# Side-chain changes in a minibinder against a murein transglycosylase

The site on this alphaproteobacterial murein transglycosylase poses a mixed chemical problem. Its helices and loops present aromatic and aliphatic side chains among charged ones, so a binder has to cover nonpolar surface while accommodating the polar groups beside it. All structures and effects on binding described here are computed, not measured.

Target sequence: MAWLDAGYASPLPTATSEEAEVGRCIRNAARGQRWLEKTLWGLRDQEGGWIGAEIQNSNGSHDLGPLQINSWWIPKLAELLDRPPAQIRIWLRDDPCFNAEAARWIFASALSTTGDYWKSVGIYHSPKTLRQLRYAARVSQHLMARFGPAVFRSNPH

Starting binder, 67 residues: MDDKEYLKKIGLIKDDSSIDKGYKKFAKSPITYETISLEFLEFFIKNYGGDEENLSFYKRIKKKLKK

The two are predicted to dock like this:
């Protein structure tokens, strides 16, 4: 019975939860790369967003959806996808798979620039170095909480 | 102090973690704005339908990456 839930893609409607739907979208965005799947979960656990979230920041921007993508990205995504900014905003807020894919794109963009995993985790949150360090520490704590200390363990060979 | 050194100092990560190994394998692939954007475009076109501009941009990126 429990062994049939590996895909999440077909849970029964009454057993479906927001957490399961977000998890399916994160897994899809990771494209079979378990390190990236774990990373996106760490970001999501730290951000604490939900489907439909729109949370105002002190600078007037908003953080959107499960992975709390900042509205600063809307013009860049609108250009990439050739869609109106208003439509991009709706998808970031309400579509968990679009949100997870955008989060992957943002994180991987930082990774392509820095070549540094933990720096890129920090950049997901803020351009300010002090905030990046604090954020990365919190994400690592979430990774340990969700996946256990083995998430950081070296593999022989 | 960089973020990796800080996290080591507080005992939350160690060298050669499974995340580090996954990242190193991934980082050996070309990671550029074009490759990352191509992947997002593929997802978007498949799930939201492309328009002429999406397909044109996708083709230009794909051609550029073959060089």
């Amino acid at each position: 019975m429990a062994w049939l839930d590996a895909g999440y893609a077909s849970p029964l409607p009454t057993a479906t939860s927001e957490e399961a739907e977000v998890g399916r979208c994160i897994r899809n965005a990771a494209r079979g790369q378990r390190w990236l799947e774990k990373t996106l979960w760490g970001l999501r656990d730290q951000e604490g967003g939900w489907i439909g979230a729109e949370i105002q920041n002190s600078n007037g921007s908003h953080d959107l959806g499960p992975l709390q993508i900042n509205s600063w990205w809307i013009p860049k995504l609108a250009e990439l996808l050739d869609r109106p900014p208003a439509q991009i905003r709706i998808w970031l807020r309400d579509d968990p798979c679009f949100n997870a894919e955008a989060a992957r794109w943002i994180f991987a963009s930082a990774l392509s620039t820095t070549g540094d995993y933990w720096k890129s985790v920090g950049i997901y949150h803020s351009p300010k170095t002090l905030r990046q360090l604090r954020y990365a520490a919190r994400v690592s704590q979430h990774l340990m909480a969700r996946f256990g200390p083995a998430v950081f363990r070296s593999n022989p060979h | 102090m960089d973020d990796k050194e800080y996290l080591k100092k507080i005992g939350l990560i160690k060298d050669d973690s499974s995340i580090d190994k996954g990242y190193k394998k991934f980082a050996k692939s070309p990671i550029t704005y074009e490759t990352i954007s191509l992947e997002f475009l593929e997802f978007f076109i498949k799930n939201y339908g492309g328009d002429e501009e999406n397909l044109s941009f996708y083709k230009r990126i794909k051609k550029k990456l073959k060089k």

Each round modifies the best design so far and is compared with it. Target residues are labelled as such; all others belong to the binder.

## 1. I19→R and F40→V

With I19→R and F40→V, predicted affinity is far lower, and the model cannot place the binder reliably. Originally, I19 in helix 2 lies against target Y117, L143 and V151, while F40 in helix 3 sits among target L77, L80, F98, E101, A102 and W105. Putting a charge in the first patch or shrinking the side chain in the second could be responsible. Both changes are dropped.

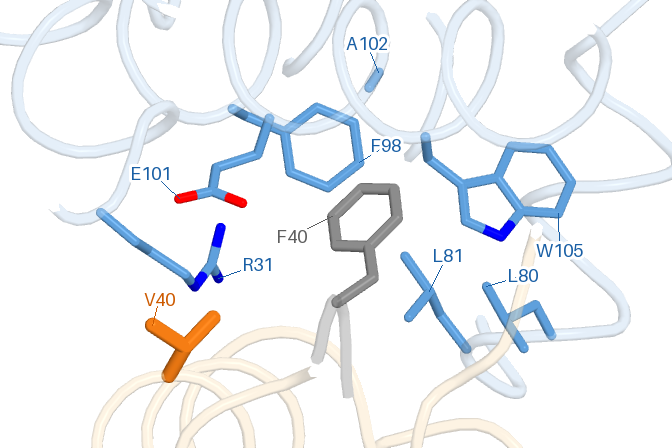
F40→V, overlaid on the earlier pose near target L80, F98 and W105, with the old side chain gray, the new one orange and target residues blue. Only one of the repeated predictions is pictured each time, with dashes for its possible hydrogen bonds; the description keeps to bonds found in a majority of the models.

## 2. G22→A and I31→P

G22→A and I31→P leave predicted affinity about the same. G22 only grazes target W35, and alanine finds no consistent partner. In the loop, proline loosens the contact that I31 makes with target S112. The starting design stays.

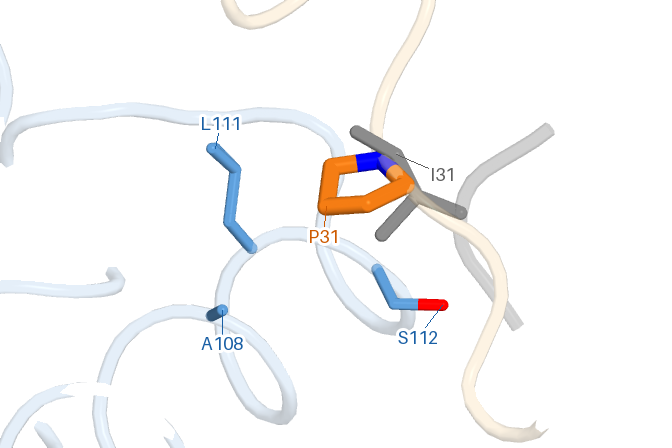
I31→P beside target A108, L111 and S112.

## 3. S18→P and I19→W

The pair S18→P and I19→W comes out ahead in the prediction. Proline gives up serine's hydrogen bonds to the backbone of target V151 and R153 and rests against target S154. Tryptophan retains target Y117 and V151, adds target W35, K38, F152 and P156, and hydrogen-bonds to the target V151 backbone. The indole plausibly covers this patch more fully, though proline may also help by stabilizing the start of helix 2. Both are carried forward.

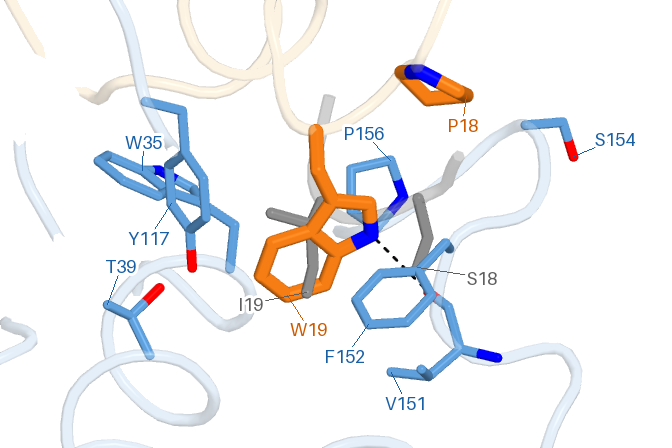
I19→W and S18→P among target W35, Y117, V151, F152, S154 and P156.

## 4. T32→S and E39→K

After T32→S and E39→K, predicted affinity is much lower, with no dependable binding pose. T32 has only marginal contact with target S112, whereas E39 forms a salt bridge with target R104 and lies against target R31. A lysine between two arginines is the likelier cause, although it is not tested alone. Neither change is kept.

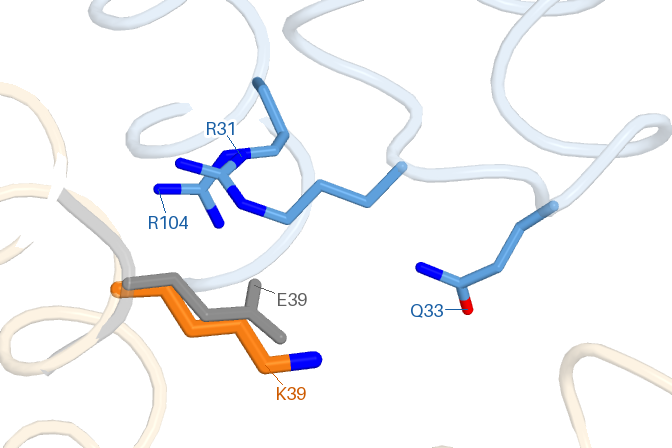
E39→K near target R31, Q33 and R104.

## 5. D3→F and A27→F

D3→F with A27→F comes out behind in the prediction. F3 extends aspartate's contact with target L133 to target W118 and A136, and F27 reaches target L111 and G115, where alanine had skimmed target Q33 and W35. However, W19 and K28 lose hydrogen bonds to the target, suggesting that the added bulk disturbs the existing fit. The pair is discarded.

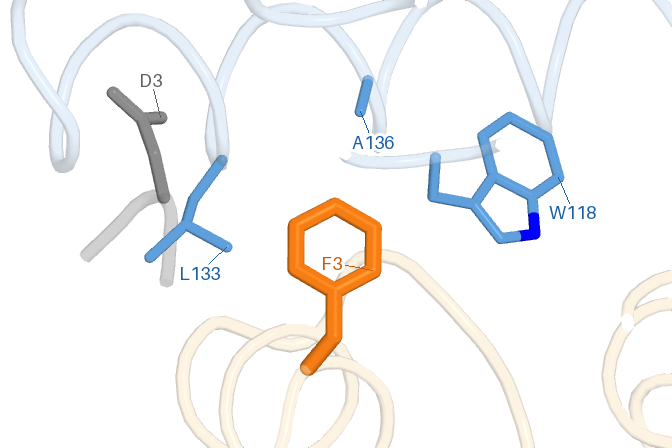
D3→F beside target W118, L133 and A136, with the old binder overlaid on the new pose.

## 6. P18→K and F57→L

Predicted affinity is lower with P18→K and F57→L. Lysine gives up proline's contact with target S154 and only brushes target F152, while W19 loses target W35 and K38. In helix 4, leucine trades target L80 for target L81 and D82. A looser seat for helix 2 may outweigh a new salt bridge from R60 to target D82. The round 3 design stays.

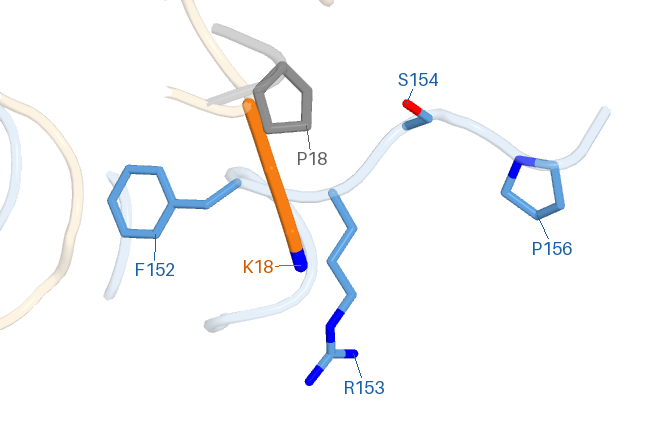
P18→K near target F152, R153, S154 and P156.

## 7. F43→Y and F44→I

The variant with F43→Y and F44→I falls behind in the prediction. Tyrosine preserves the contacts with target C97, F98 and E101 and adds a hydrogen bond to the target F98 backbone. Isoleucine keeps target L81 and F98 but no longer reaches target R83 or W91. The lost aromatic surface is a plausible cost, and both phenylalanines are retained.

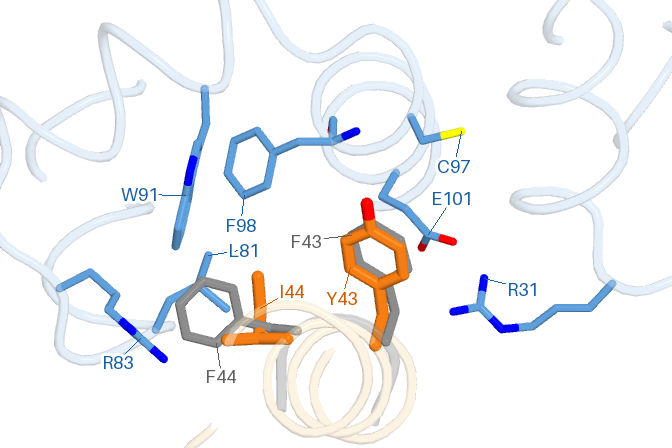
F43→Y and F44→I against target L81, R83, W91, C97, F98 and E101.

## 8. K4→R

K4→R alone lowers predicted affinity. Lysine has no persistent contact here, and arginine merely grazes target L133, so local contacts explain little. Farther away, W19 and Y23 lose hydrogen bonds to the target backbone, which may reflect a shifted pose. Lysine stays.

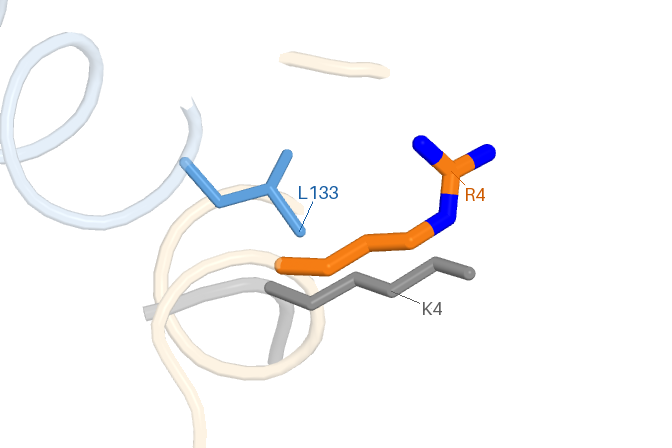
K4→R beside target L133.

## 9. K28→N and F40→H

K28→N and F40→H come out far behind in the prediction, which yields no trustworthy complex. Before the change, K28 touches target Q33 and hydrogen-bonds to it through its own backbone. Histidine is smaller and more polar than phenylalanine and probably suits the leucine- and aromatic-lined pocket poorly. This fits round 1, though both rounds include a second change. The pair is dropped.

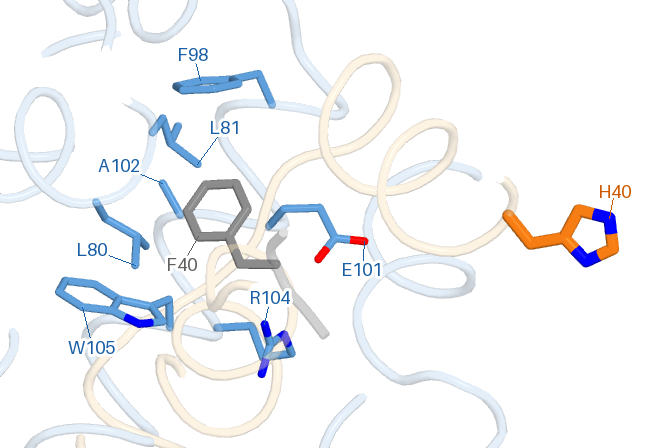
F40→H, overlaid on the earlier pose among target L80, L81, F98 and W105.

## 10. Y6→K

Y6→K makes little difference to predicted affinity. Tyrosine in helix 1 rests on target A137, while lysine has no lasting contact, implying that this interaction contributes little. The change is not adopted.

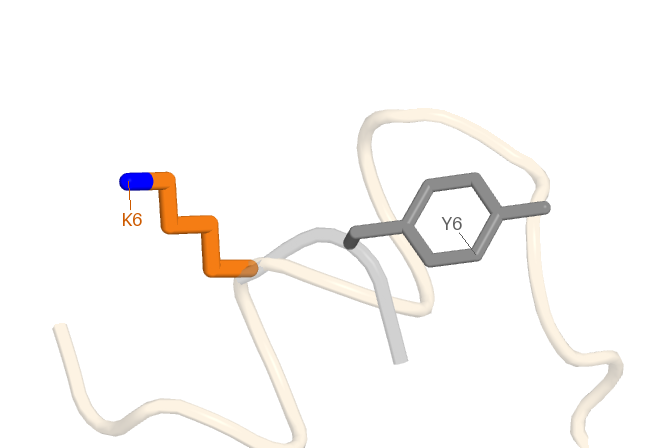
Y6→K, with the old binder overlaid on the new pose and no target residue close enough to draw.

## 11. Y6→F

With Y6→F, predicted affinity is essentially unchanged. The ring still meets target A137, so the hydroxyl appears dispensable. The round 3 design remains the best design so far.

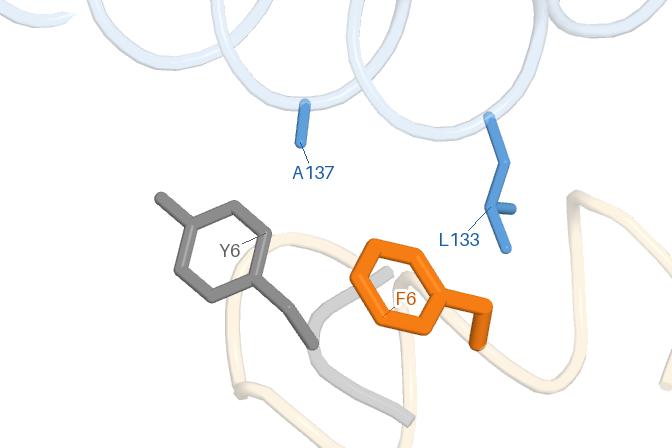
Y6→F near target L133 and A137, with the old binder overlaid on the new pose.

## 12. D3→V and E53→K

Predicted affinity is higher with D3→V and E53→K. Valine keeps target L133 and adds target W118 and K119, placing a compact nonpolar group on a largely hydrophobic surface. Position 53 touches target D82 before and after; lysine should relieve repulsion between the two acids, although no salt bridge appears. Either change could supply the gain, and both are carried forward.

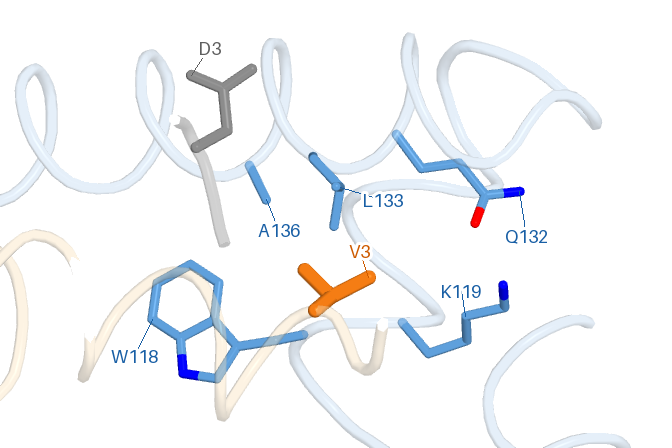
D3→V among target W118, K119 and L133, with the old binder overlaid on the new pose.

## 13. F26→W and S37→T

F26→W and S37→T give lower predicted affinity. Where phenylalanine only skims target W35, tryptophan lies against target Q33, W35 and L111. Threonine keeps serine's hydrogen bond to target W105 and adds target L80. Meanwhile, I31 loses target A108 and L111, and Y23 loses its hydrogen bond to the target G115 backbone, so the larger ring may displace useful neighbours. Neither change is kept.

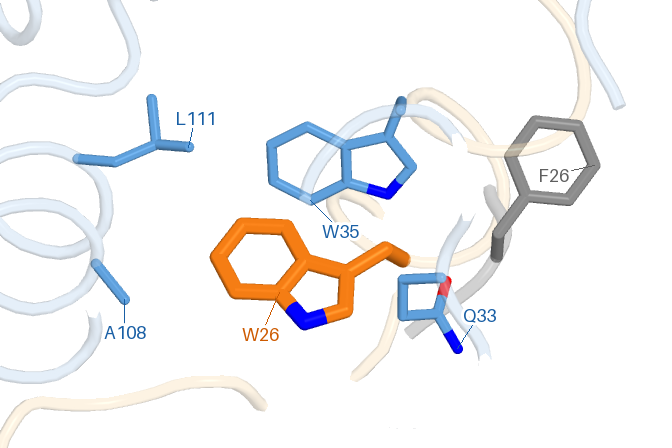
F26→W beside target Q33, W35, A108 and L111.

## 14. P18→Y and Y23→V

P18→Y with Y23→V comes out about level in the prediction. Y18 leaves proline's partner, target R153, and hydrogen-bonds to target K38 and the target W35 backbone. V23 keeps target W35 and L111 and adds target Y117, but cannot make tyrosine's bond to the target G115 backbone. Gains and losses may cancel, and the round 12 design stays.

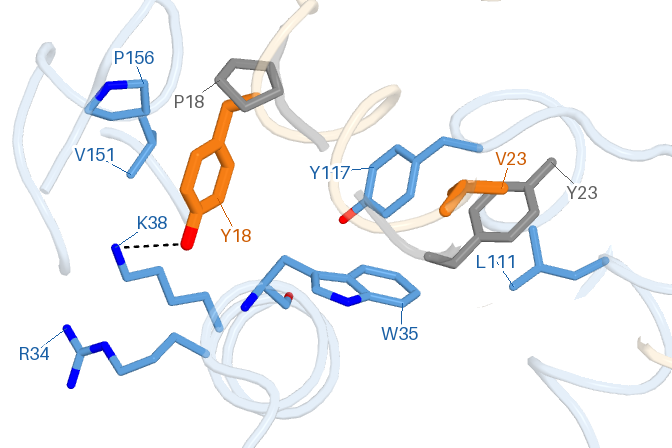
P18→Y and Y23→V near target W35, K38, L111 and Y117.

## 15. G22→A

On its own, G22→A raises predicted affinity. Glycine has no stable contact, whereas the new methyl group meets target P156, and alanine generally favors a helix. The neutral result in round 2 may reflect the accompanying I31→P or the absence of later changes such as I19→W. A22 is carried forward.

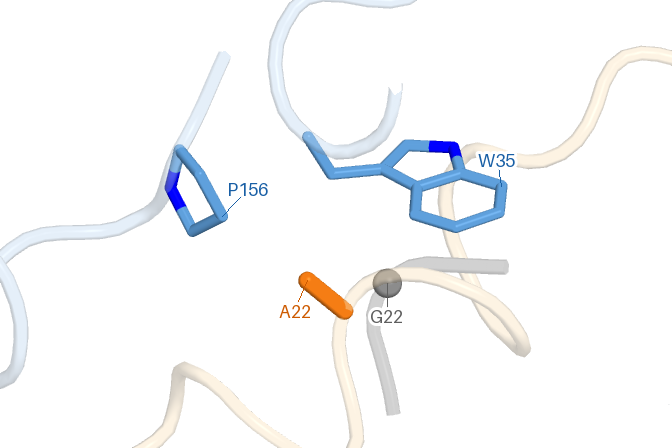
G22→A near target W35 and P156.

## 16. A22→E and K28→E

Predicted affinity is far lower with A22→E and K28→E. E22 leaves target P156 for target Q33 and W35 and hydrogen-bonds to the target R34 backbone. E28 loses lysine's contacts with target R31 and Q33, and both I13 and S17 separate from target F152. The two acids may force a poorer fit along this stretch. Both are dropped.

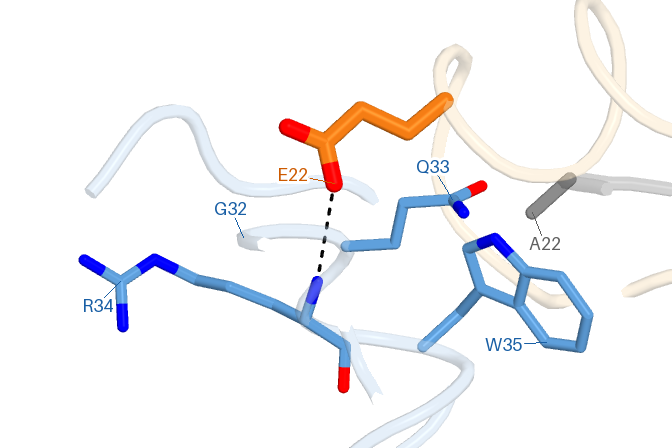
A22→E beside target Q33, R34 and W35, with the old binder overlaid on the new pose.

## What the predictions favor

The best design overall comes from round 15 and carries D3→V, S18→P, I19→W, G22→A and E53→K. Its predicted affinity is far higher than that of the starting binder, and its interface is modelled with confidence.

Final sequence: MDVKEYLKKIGLIKDDSPWDKAYKKFAKSPITYETISLEFLEFFIKNYGGDEKNLSFYKRIKKKLKK

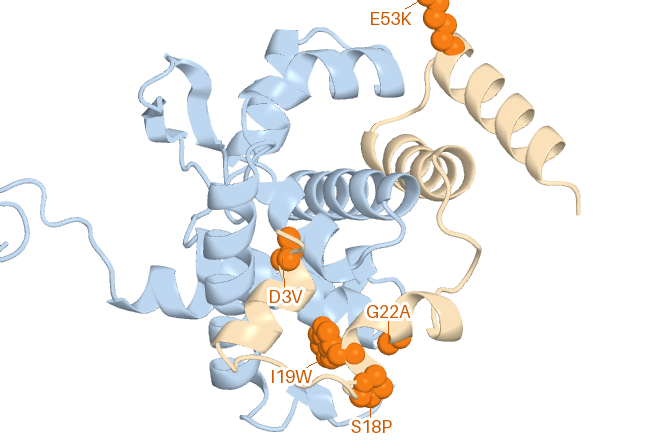
The final complex, with the target pale blue, the binder pale orange and side chains that differ from the start as orange spheres.

The predictions favor two aromatic anchors, though the evidence comes from paired changes. On helix 3, F40 occupies the pocket around target L80, F98 and W105, with F43 and F44 extending the cover toward target C97 and W91. On helix 2, W19 spans target Y117, V151, F152 and P156, accompanied by P18 and a small A22.

Around these anchors, the favored design has a compact nonpolar residue at position 3 against target W118 and L133, an acid at 39 facing target R104, and lysines at 28 and 53 beside target Q33 and D82. Position 6 tolerates an aromatic ring or a lysine.

The predictions argue against arginine at 4 and, less directly, against smaller or polar residues at 40, a positive charge at 19 or 39, and acids at both 22 and 28. Extra bulk at 26 or 27 also warrants caution, since the new contacts come with losses nearby.